Student: The target is an exonuclease from Moraxellaceae, possibly just one domain of it: MNFVTIDVETANSDVGSICQIGLAKYLNGKLIDTYSTLILPQTSFSRQNIEVHGITSSMVKDAPSMYDIYGQILKLGLS

The starting binder is a nanobody: QVQLQESGGGLVQAGGSLRLSCAASGTIFSNDIMGWYRQAPGKEREFVATILNPTAADYADSVKGRFTISRDNAKNTVYLQMNSLKPEDTAVYYCAVLSISPFSERYWGQGTQVTVSS

The two are predicted to dock like this:
Amino acid sequence: MNFVTIDVETANSDVGSICQIGLAKYLNGKLIDTYSTLILPQTSFSRQNIEVHGITSSMVKDAPSMYDIYGQILKLGLS
Amino acid sequence: QVQLQESGGGLVQAGGSLRLSCAASGTIFSNDIMGWYRQAPGKEREFVATILNPTAADYADSVKGRFTISRDNAKNTVYLQMNSLKPEDTAVYYCAVLSISPFSERYWGQGTQVTVSS
Repeated sequence: MNFVTIDVETANSDVGSICQIGLAKYLNGKLIDTYSTLILPQTSFSRQNIEVHGITSSMVKDAPSMYDIYGQILKLGLS
Repeated sequence: QVQLQESGGGLVQAGGSLRLSCAASGTIFSNDIMGWYRQAPGKEREFVATILNPTAADYADSVKGRFTISRDNAKNTVYLQMNSLKPEDTAVYYCAVLSISPFSERYWGQGTQVTVSS
């Protein structure tokens, strides 16, 4: 079976506050590629979320937004 | 599976310095976050510092300016340089690898004791 999985971390409880995205591509049930990047979210970070994943506002200050990386994500999913 | 082994802890006088090391075995990707957390007796584990790369690192407010995190990807090792140590820094320090691919995973070391005497 061929598929791509997506996992995210969020800066706070808002589901749109993505601060990290990870992708894993499977071909015939076998993991063949991974991709991840930090994402500059539109909202602030909560202490609870930082304690879980270790990503802070300072770490993402130069990270791309979701807008900036859509093309790279699509290429991994299409190739 | 990732296994983590901390070293460099011990007893030190207030104002002193220690350098913690954490060697990772198994598969570590350059996009995995490595970090340090600590737990003092009777307290919850708390964030100390994390690093993805030299421009993506940060610290808890209580250690900023005194602690420096660094990472050597060739050795799969993360370091914590601890300067100007205070008695409130006394805790077990845990190394962490915080991975998101292929799945969100959190890996922890066994911990190393740091004791700062006054």

How does it sit?

Tutor: Its CDR3 lies across the target's strands, with Ile100 packing around target Gln20, and Ser104 and Arg106 reaching target Glu9. Binder Ile33, Tyr37, Phe47 and CDR2 cover the target's helices and loop from Ile50 to Met59. Numbering is sequential along each chain, not an antibody scheme. All structures and outcomes here are computed, so real binding may differ.

Student: The first step is L52A+S104G. In CDR2, Leu52 packs against target Leu38, while Ser104 hydrogen-bonds to target Asp7 and Glu9. What happens?

Tutor: It ranks far worse, and no reliable binding arrangement emerges. Trimming both side chains plausibly removes support in two places, though their effects cannot be separated.

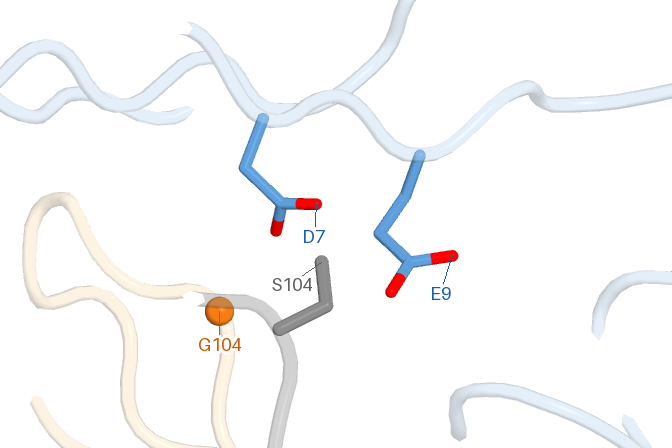
S104G beside target Asp7 and Glu9, with the old side chain gray, the new one orange and target residues blue. These views use one predicted model apiece and draw its polar contacts as dashes; a bond that most other predictions lack is treated as absent in the text.

Student: What about L98K? This CDR3 leucine only grazes target Val52, His53 and Gly54.

Tutor: That is predicted to bind better and becomes the parent sequence. The pose shifts, and Lys98 forms a salt bridge with target Glu9 while packing against target His53 and Ile55. A long, positive side chain probably suits this spot because it reaches an acid that leucine cannot pair with.

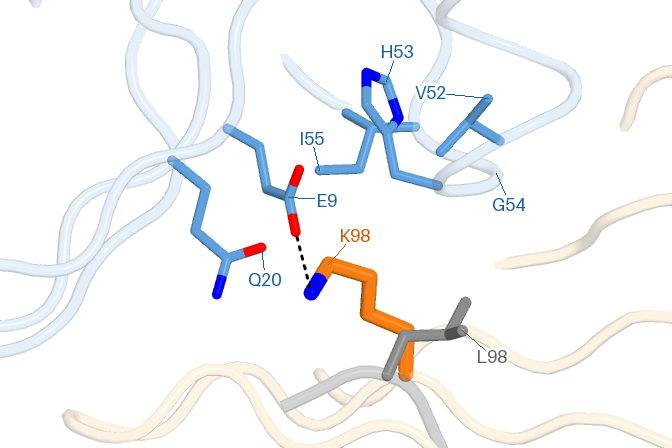
L98K with target Glu9, His53 and Ile55.

Student: Next is T50G+A57I+P102L+F103Y. Thr50 hydrogen-bonds to the backbone of target Gly54, and Ala57 brushes target Ser58. Pro102 and Phe103 rest on target Thr34 and Ala24, respectively.

Tutor: The set is expected to hurt. Ile57 gains a backbone hydrogen bond to target Ser58, and Leu102 adds packing on target Leu23 and Ala24. But Gly50 lacks the hydroxyl that bonded to the target loop, and Tyr103 leaves target Ala24. Those losses may outweigh the gains.

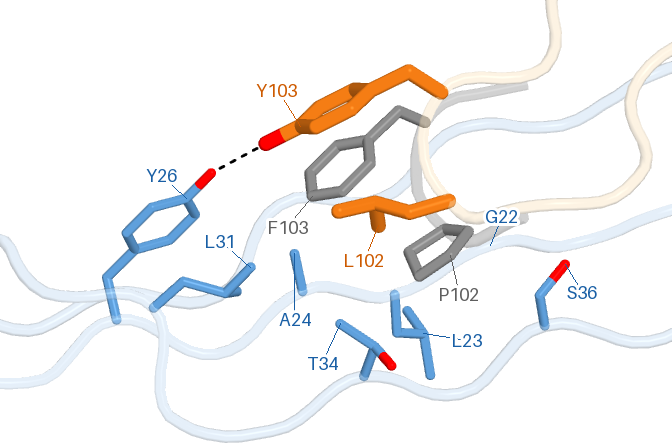
P102L and F103Y near target Leu23, Ala24, Tyr26 and Thr34.

Student: And S101G+S104N? Ser101 lightly touches target Gln20, Gly22 and Ser36, and Ser104 now hydrogen-bonds to target Gln20.

Tutor: This ranks better, and both substitutions are carried forward. Asn104 keeps that bond and packs against target Asp7 and Gln20, while binder Lys98 also bonds to target Gln20. The amide may fill this polar site better, although Gly101, with unchanged contacts, could help the loop bend.

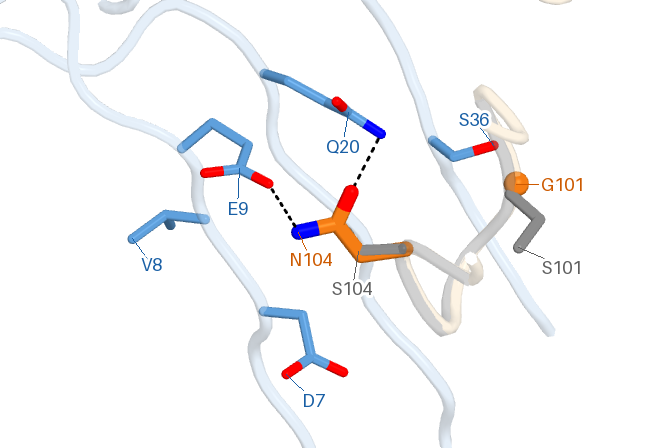
S104N and S101G near target Asp7, Gln20 and Ser36.

Student: How about L52I+A56G in CDR2? Both old residues pack against target Met59, and Ala56 also meets target Ser58.

Tutor: The pair is predicted to destabilize the complex greatly. Ile52 still reaches the methionine, but Gly56 has no lasting contact, and binder Thr50 loses its bond to target Gly54. Removing a methyl group and moving a branch may spoil a close fit.

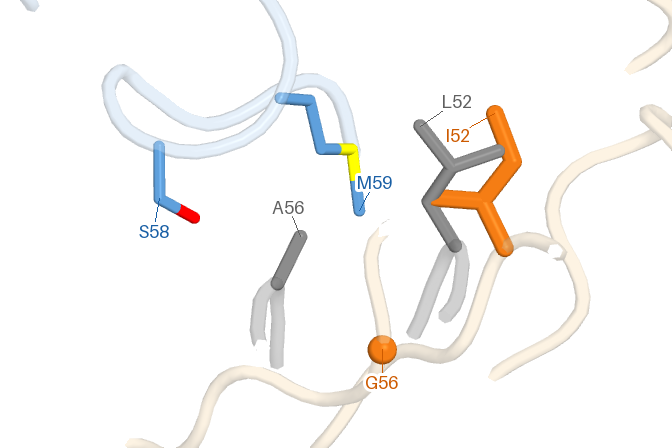
L52I and A56G beside target Ser58 and Met59.

Student: What does N53S do? This CDR2 asparagine has no consistent target contact.

Tutor: The ranking stays about level, so the parent sequence stands. Serine makes no lasting contact either, which probably explains the indifference.

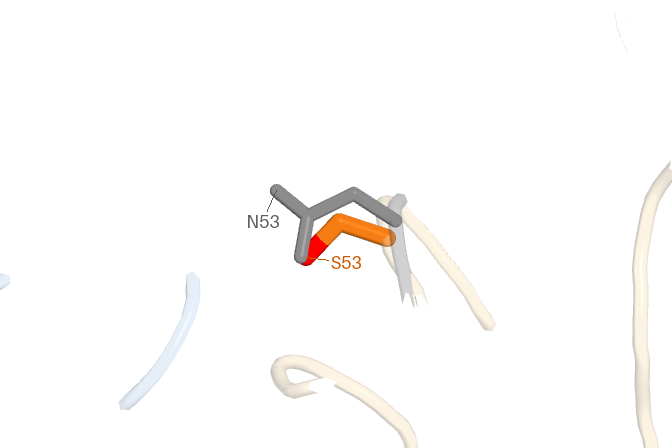
N53S, with no target residue near enough to draw.

Student: And F29S, replacing a CDR1 phenylalanine that has no regular partner on the target?

Tutor: It is expected to make little difference and is not adopted. Serine also stays clear of the target, so the ring seems dispensable in this pose.

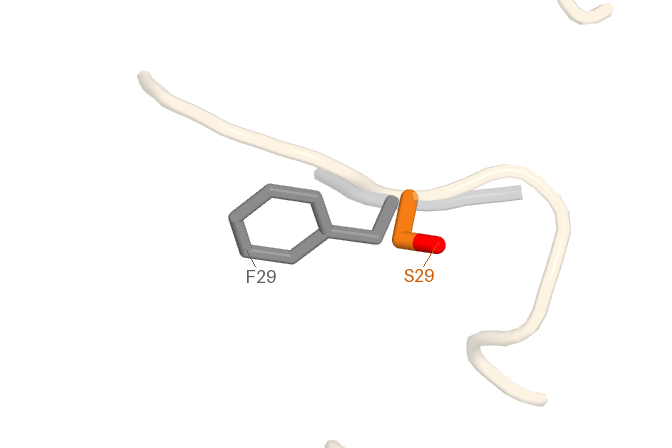
F29S, with no target residue close enough to show.

Student: Now N104D. Asn104 packs against target Asp7 and hydrogen-bonds to target Gln20.

Tutor: Predicted binding is worse. Aspartate is nearly the same shape, but those contacts disappear and its negative charge sits close to target Glu9. Repulsion from this acidic patch is the likely cause.

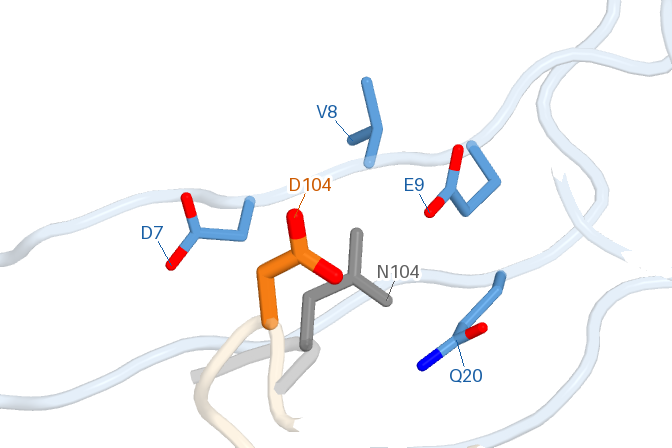
N104D among target Asp7, Glu9 and Gln20.

Student: Then N53S+T55G+N104S+R106Q. Asn53 is out of contact, Thr55 skims target Ser58, and Asn104 meets target Asp7 and Gln20. Arg106 bonds to the backbone of target Val52 and lies against target His53.

Tutor: Together they rank much worse. Ser104 hydrogen-bonds to target Asp7 and Glu9, but Gln106 scarcely reaches arginine's former partners, and Gly55 only grazes target Lys61. Shortening the two CDR3 side chains may be costly, though neither is isolated here.

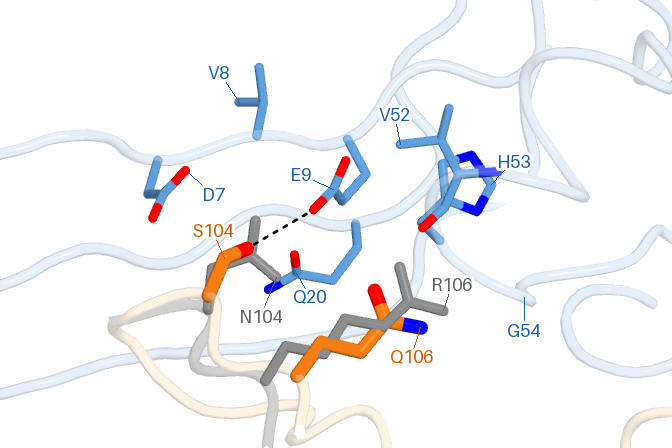
N104S and R106Q near target Asp7, Glu9, Val52 and His53.

Student: What about D58S? In CDR2, Asp58 forms a salt bridge with target Arg47 and packs against target Thr56.

Tutor: That is expected to hurt. Serine keeps the packing and hydrogen-bonds to the threonine, but a neutral hydroxyl apparently cannot make up for the lost charge pairing.

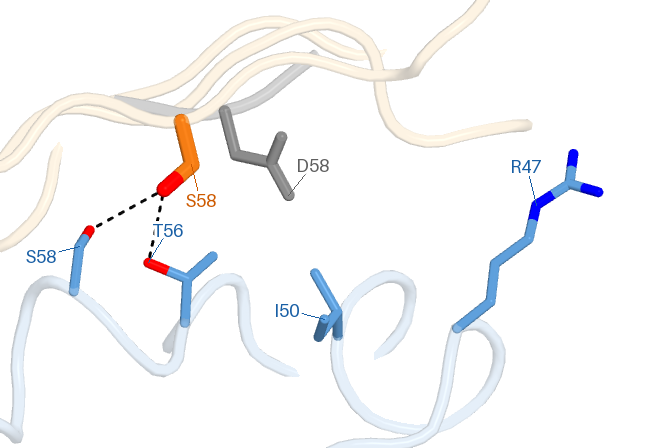
D58S with target Arg47, Thr56 and Ser58.

Student: And L52Q+R106Q? Leu52 rests on target Met59, and Arg106 engages target Val52 and His53.

Tutor: It is predicted to bind far worse. Gln52 still touches the methionine, and Gln106 keeps the backbone bond to target Val52 but loses the histidine packing. A polar amide may be a poor partner for methionine, and glutamine lacks arginine's reach and charge. Either could matter.

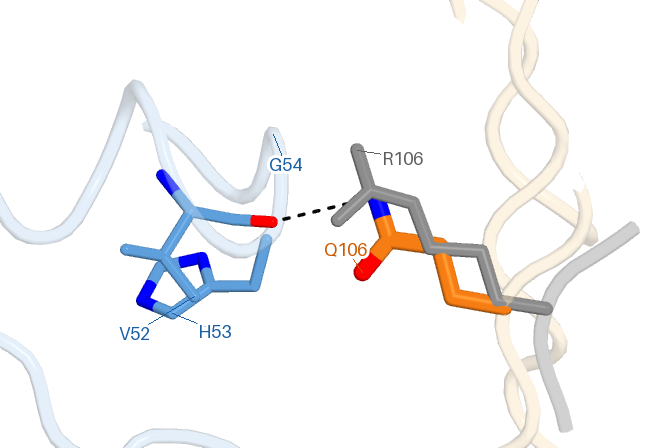
R106Q beside target Val52, His53 and Gly54.

Student: Next, Y59V+K98S+F103K+R106N. The backbone of Tyr59 bonds to target Arg47, Lys98 engages target Glu9 and Gln20, Phe103 covers target Ala24, and Arg106 meets target Val52 and His53.

Tutor: The complex is predicted to be strongly destabilized. The pose moves, Val59 and Lys103 have no lasting contacts, and Asn106 keeps only the bond to target Val52. Ser98 touches target His53 but cannot form the salt bridge, a plausible part of the loss.

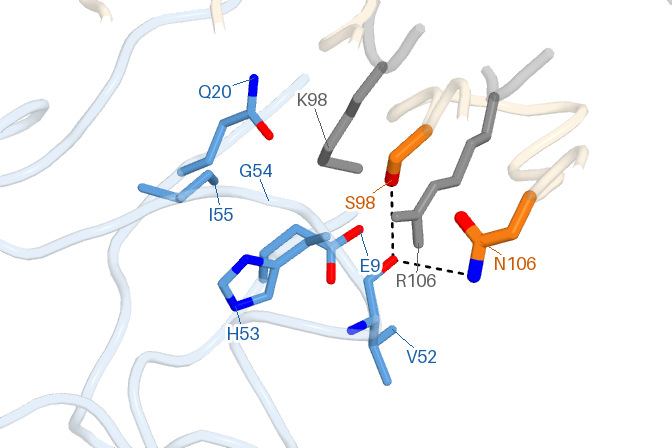
K98S and R106N near target Glu9, Gln20, Val52 and His53.

Student: What of G101V+P102N+F103H+R106Y, all in CDR3? Gly101 lies lightly against the target strands, Pro102 on target Thr34, Phe103 on target Ala24 and Arg106 on target His53.

Tutor: That ranks far worse, despite Val101 packing on target Gly22 and Thr34, and Asn102 bonding to target Tyr26. His103 leaves target Ala24, and Tyr106 packs without arginine's hydrogen bond. Replacing glycine and proline may reshape the loop: the pose shifts, and binder Ile33 and Leu52 come off target Met59.

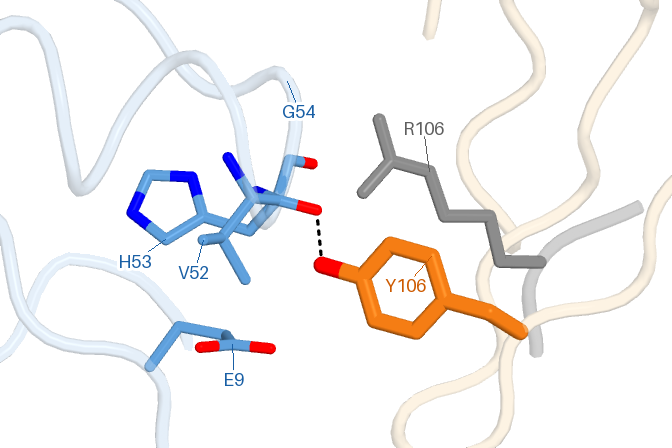
R106Y beside target Val52 and His53.

Student: And I33M alone? This CDR1 isoleucine packs against target Ile55 and Met59.

Tutor: It is expected to hurt a great deal. Methionine touches the same residues, so its own contacts do not explain the drop. Nearby, binder Thr50 and Ala56 lose some packing and binder Asp58 loses its salt bridge, suggesting that the longer, unbranched side chain disturbs its neighbors.

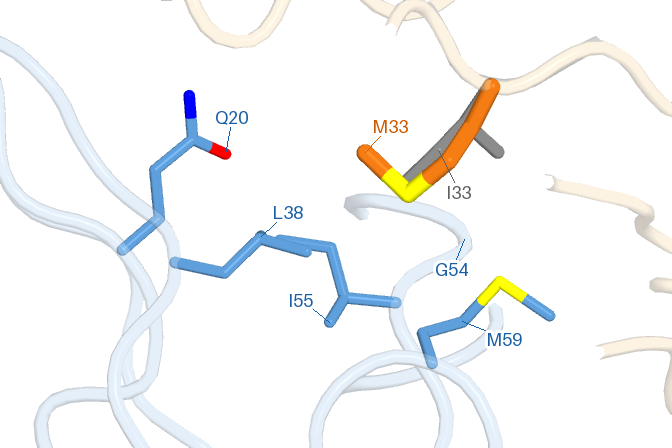
I33M with target Ile55 and Met59.

Student: Now F29S+Y59N+S99L+N104R. Phe29 is out of contact, the backbones of Tyr59 and Ser99 bond to target Arg47 and Gln20, respectively, and Asn104 meets target Asp7 and Gln20.

Tutor: This is predicted to stabilize the complex, and the whole set enters the parent sequence. Arg104 packs against target Asp7 and forms a salt bridge with target Glu9, while the other new residues make no lasting contact. Binder Tyr37 and Phe47 gain contacts around target Ile50, though binder Asp58 loses its salt bridge. A positive charge at the acidic patch fits the earlier aspartate result, but arginine's share of the gain is not isolated.

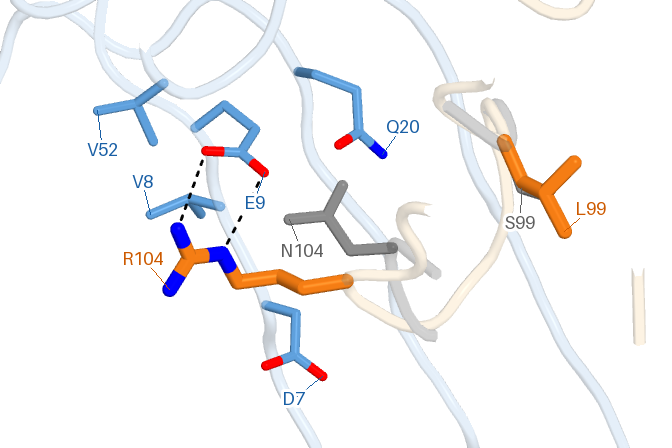
N104R and S99L near target Asp7, Glu9 and Gln20.

Student: What about N59Y+K98L+G101S+R104S? Asn59 has no regular partner, Lys98 and Arg104 both pair with target Glu9, and the backbone of Gly101 bonds to target Gln20.

Tutor: The variant ranks much worse, with no dependable pose. Each substitution restores a starting residue, but in a changed background. Removing both positive partners of target Glu9 is a likely contributor.

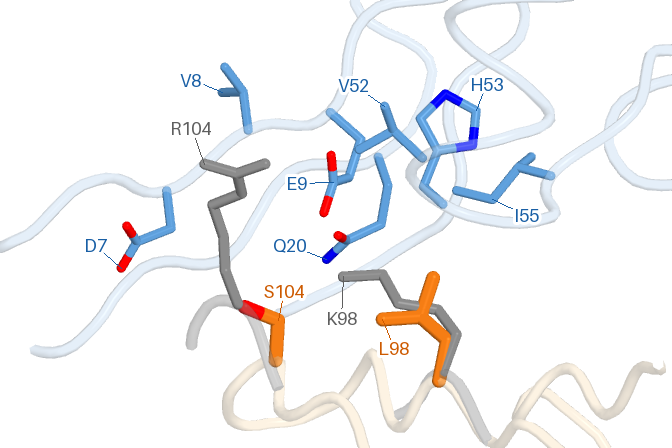
K98L and R104S, overlaid on the parent sequence's pose, near target Asp7, Glu9 and Gln20.

Student: And P102M+R104Y? Pro102 sits on target Thr34, and Arg104 meets target Asp7 and Glu9.

Tutor: Predicted binding is far worse. Tyr104 hydrogen-bonds to target Asp7 but offers no salt bridge, Met102 merely brushes target Ser36, and binder Tyr37 loses its hold on target Ile50 and Glu51. Both the missing charge and the loss of proline's rigidity could contribute.

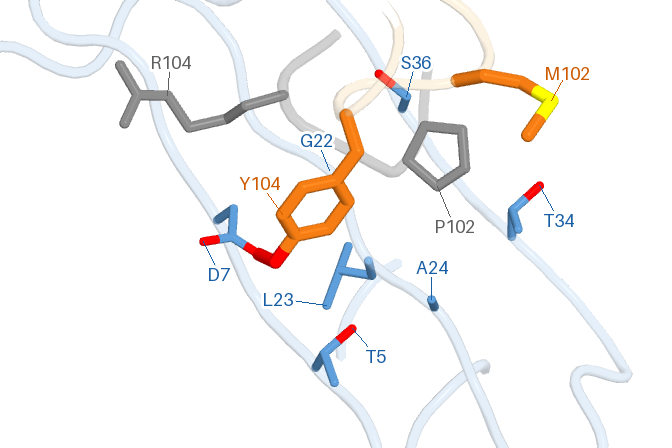
R104Y and P102M near target Asp7, Thr34 and Ser36.

Student: How does F103G+R104T fare? Phe103 packs against target Ala24, and Arg104 pairs with target Glu9.

Tutor: It is expected to hurt. Thr104 packs against target Asp7 and Gln20, while Gly103 only skims target Asp7. Giving up the ring's packing and the salt bridge together probably accounts for it.

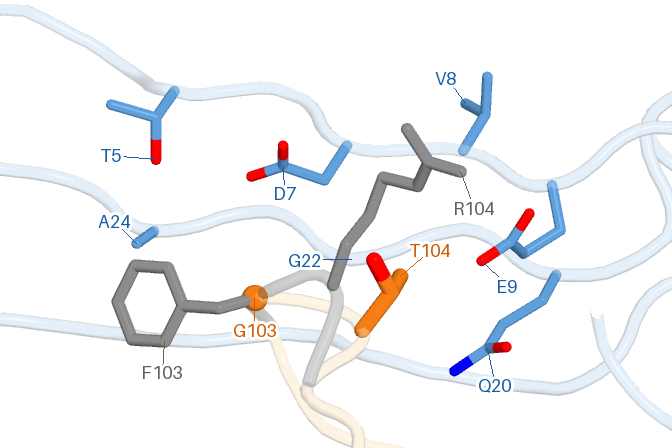
R104T and F103G near target Asp7, Glu9, Gln20 and Ala24.

Student: Which design comes out best overall?

Tutor: The one carrying F29S+Y59N+L98K+S99L+S101G+S104R, which ranks far better than the start and has a confidently predicted interface: QVQLQESGGGLVQAGGSLRLSCAASGTISSNDIMGWYRQAPGKEREFVATILNPTAADNADSVKGRFTISRDNAKNTVYLQMNSLKPEDTAVYYCAVKLIGPFRERYWGQGTQVTVSS

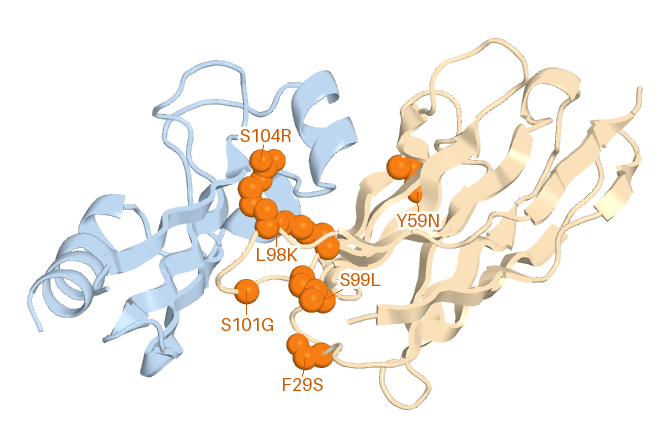
The final complex, with the target pale blue, the binder pale orange and side chains that differ from the start as orange spheres.

Student: So what does this target want from a binder?

Tutor: The predictions favor long, positive side chains facing its acidic patch at Asp7 and Glu9. Binder Lys98 has direct support from a single substitution, while Arg104 has support only in combination. The rest of CDR3 lines the target strands through Ile100, a flexible Gly101, a rigid Pro102 and an aromatic Phe103, with Arg106 reaching target Val52 and His53.

Around target Met59, the predictions favor closely fitting nonpolar side chains: binder Ile33, Leu52 and Ala56. Binder Thr50 and Asp58 supply hydrogen bonds to the target's Gly54 to Ser58 stretch, and framework Tyr37 and Phe47 hold target Ile50 and Glu51. Binder positions 29 and 53 appear tolerant of serine.

The substitutions to avoid are an acid at binder position 104, methionine at 33 and serine at 58. Replacing binder Leu52 or Arg106, or removing the positive charges facing target Glu9, is also disfavored, although that evidence comes from combined substitutions.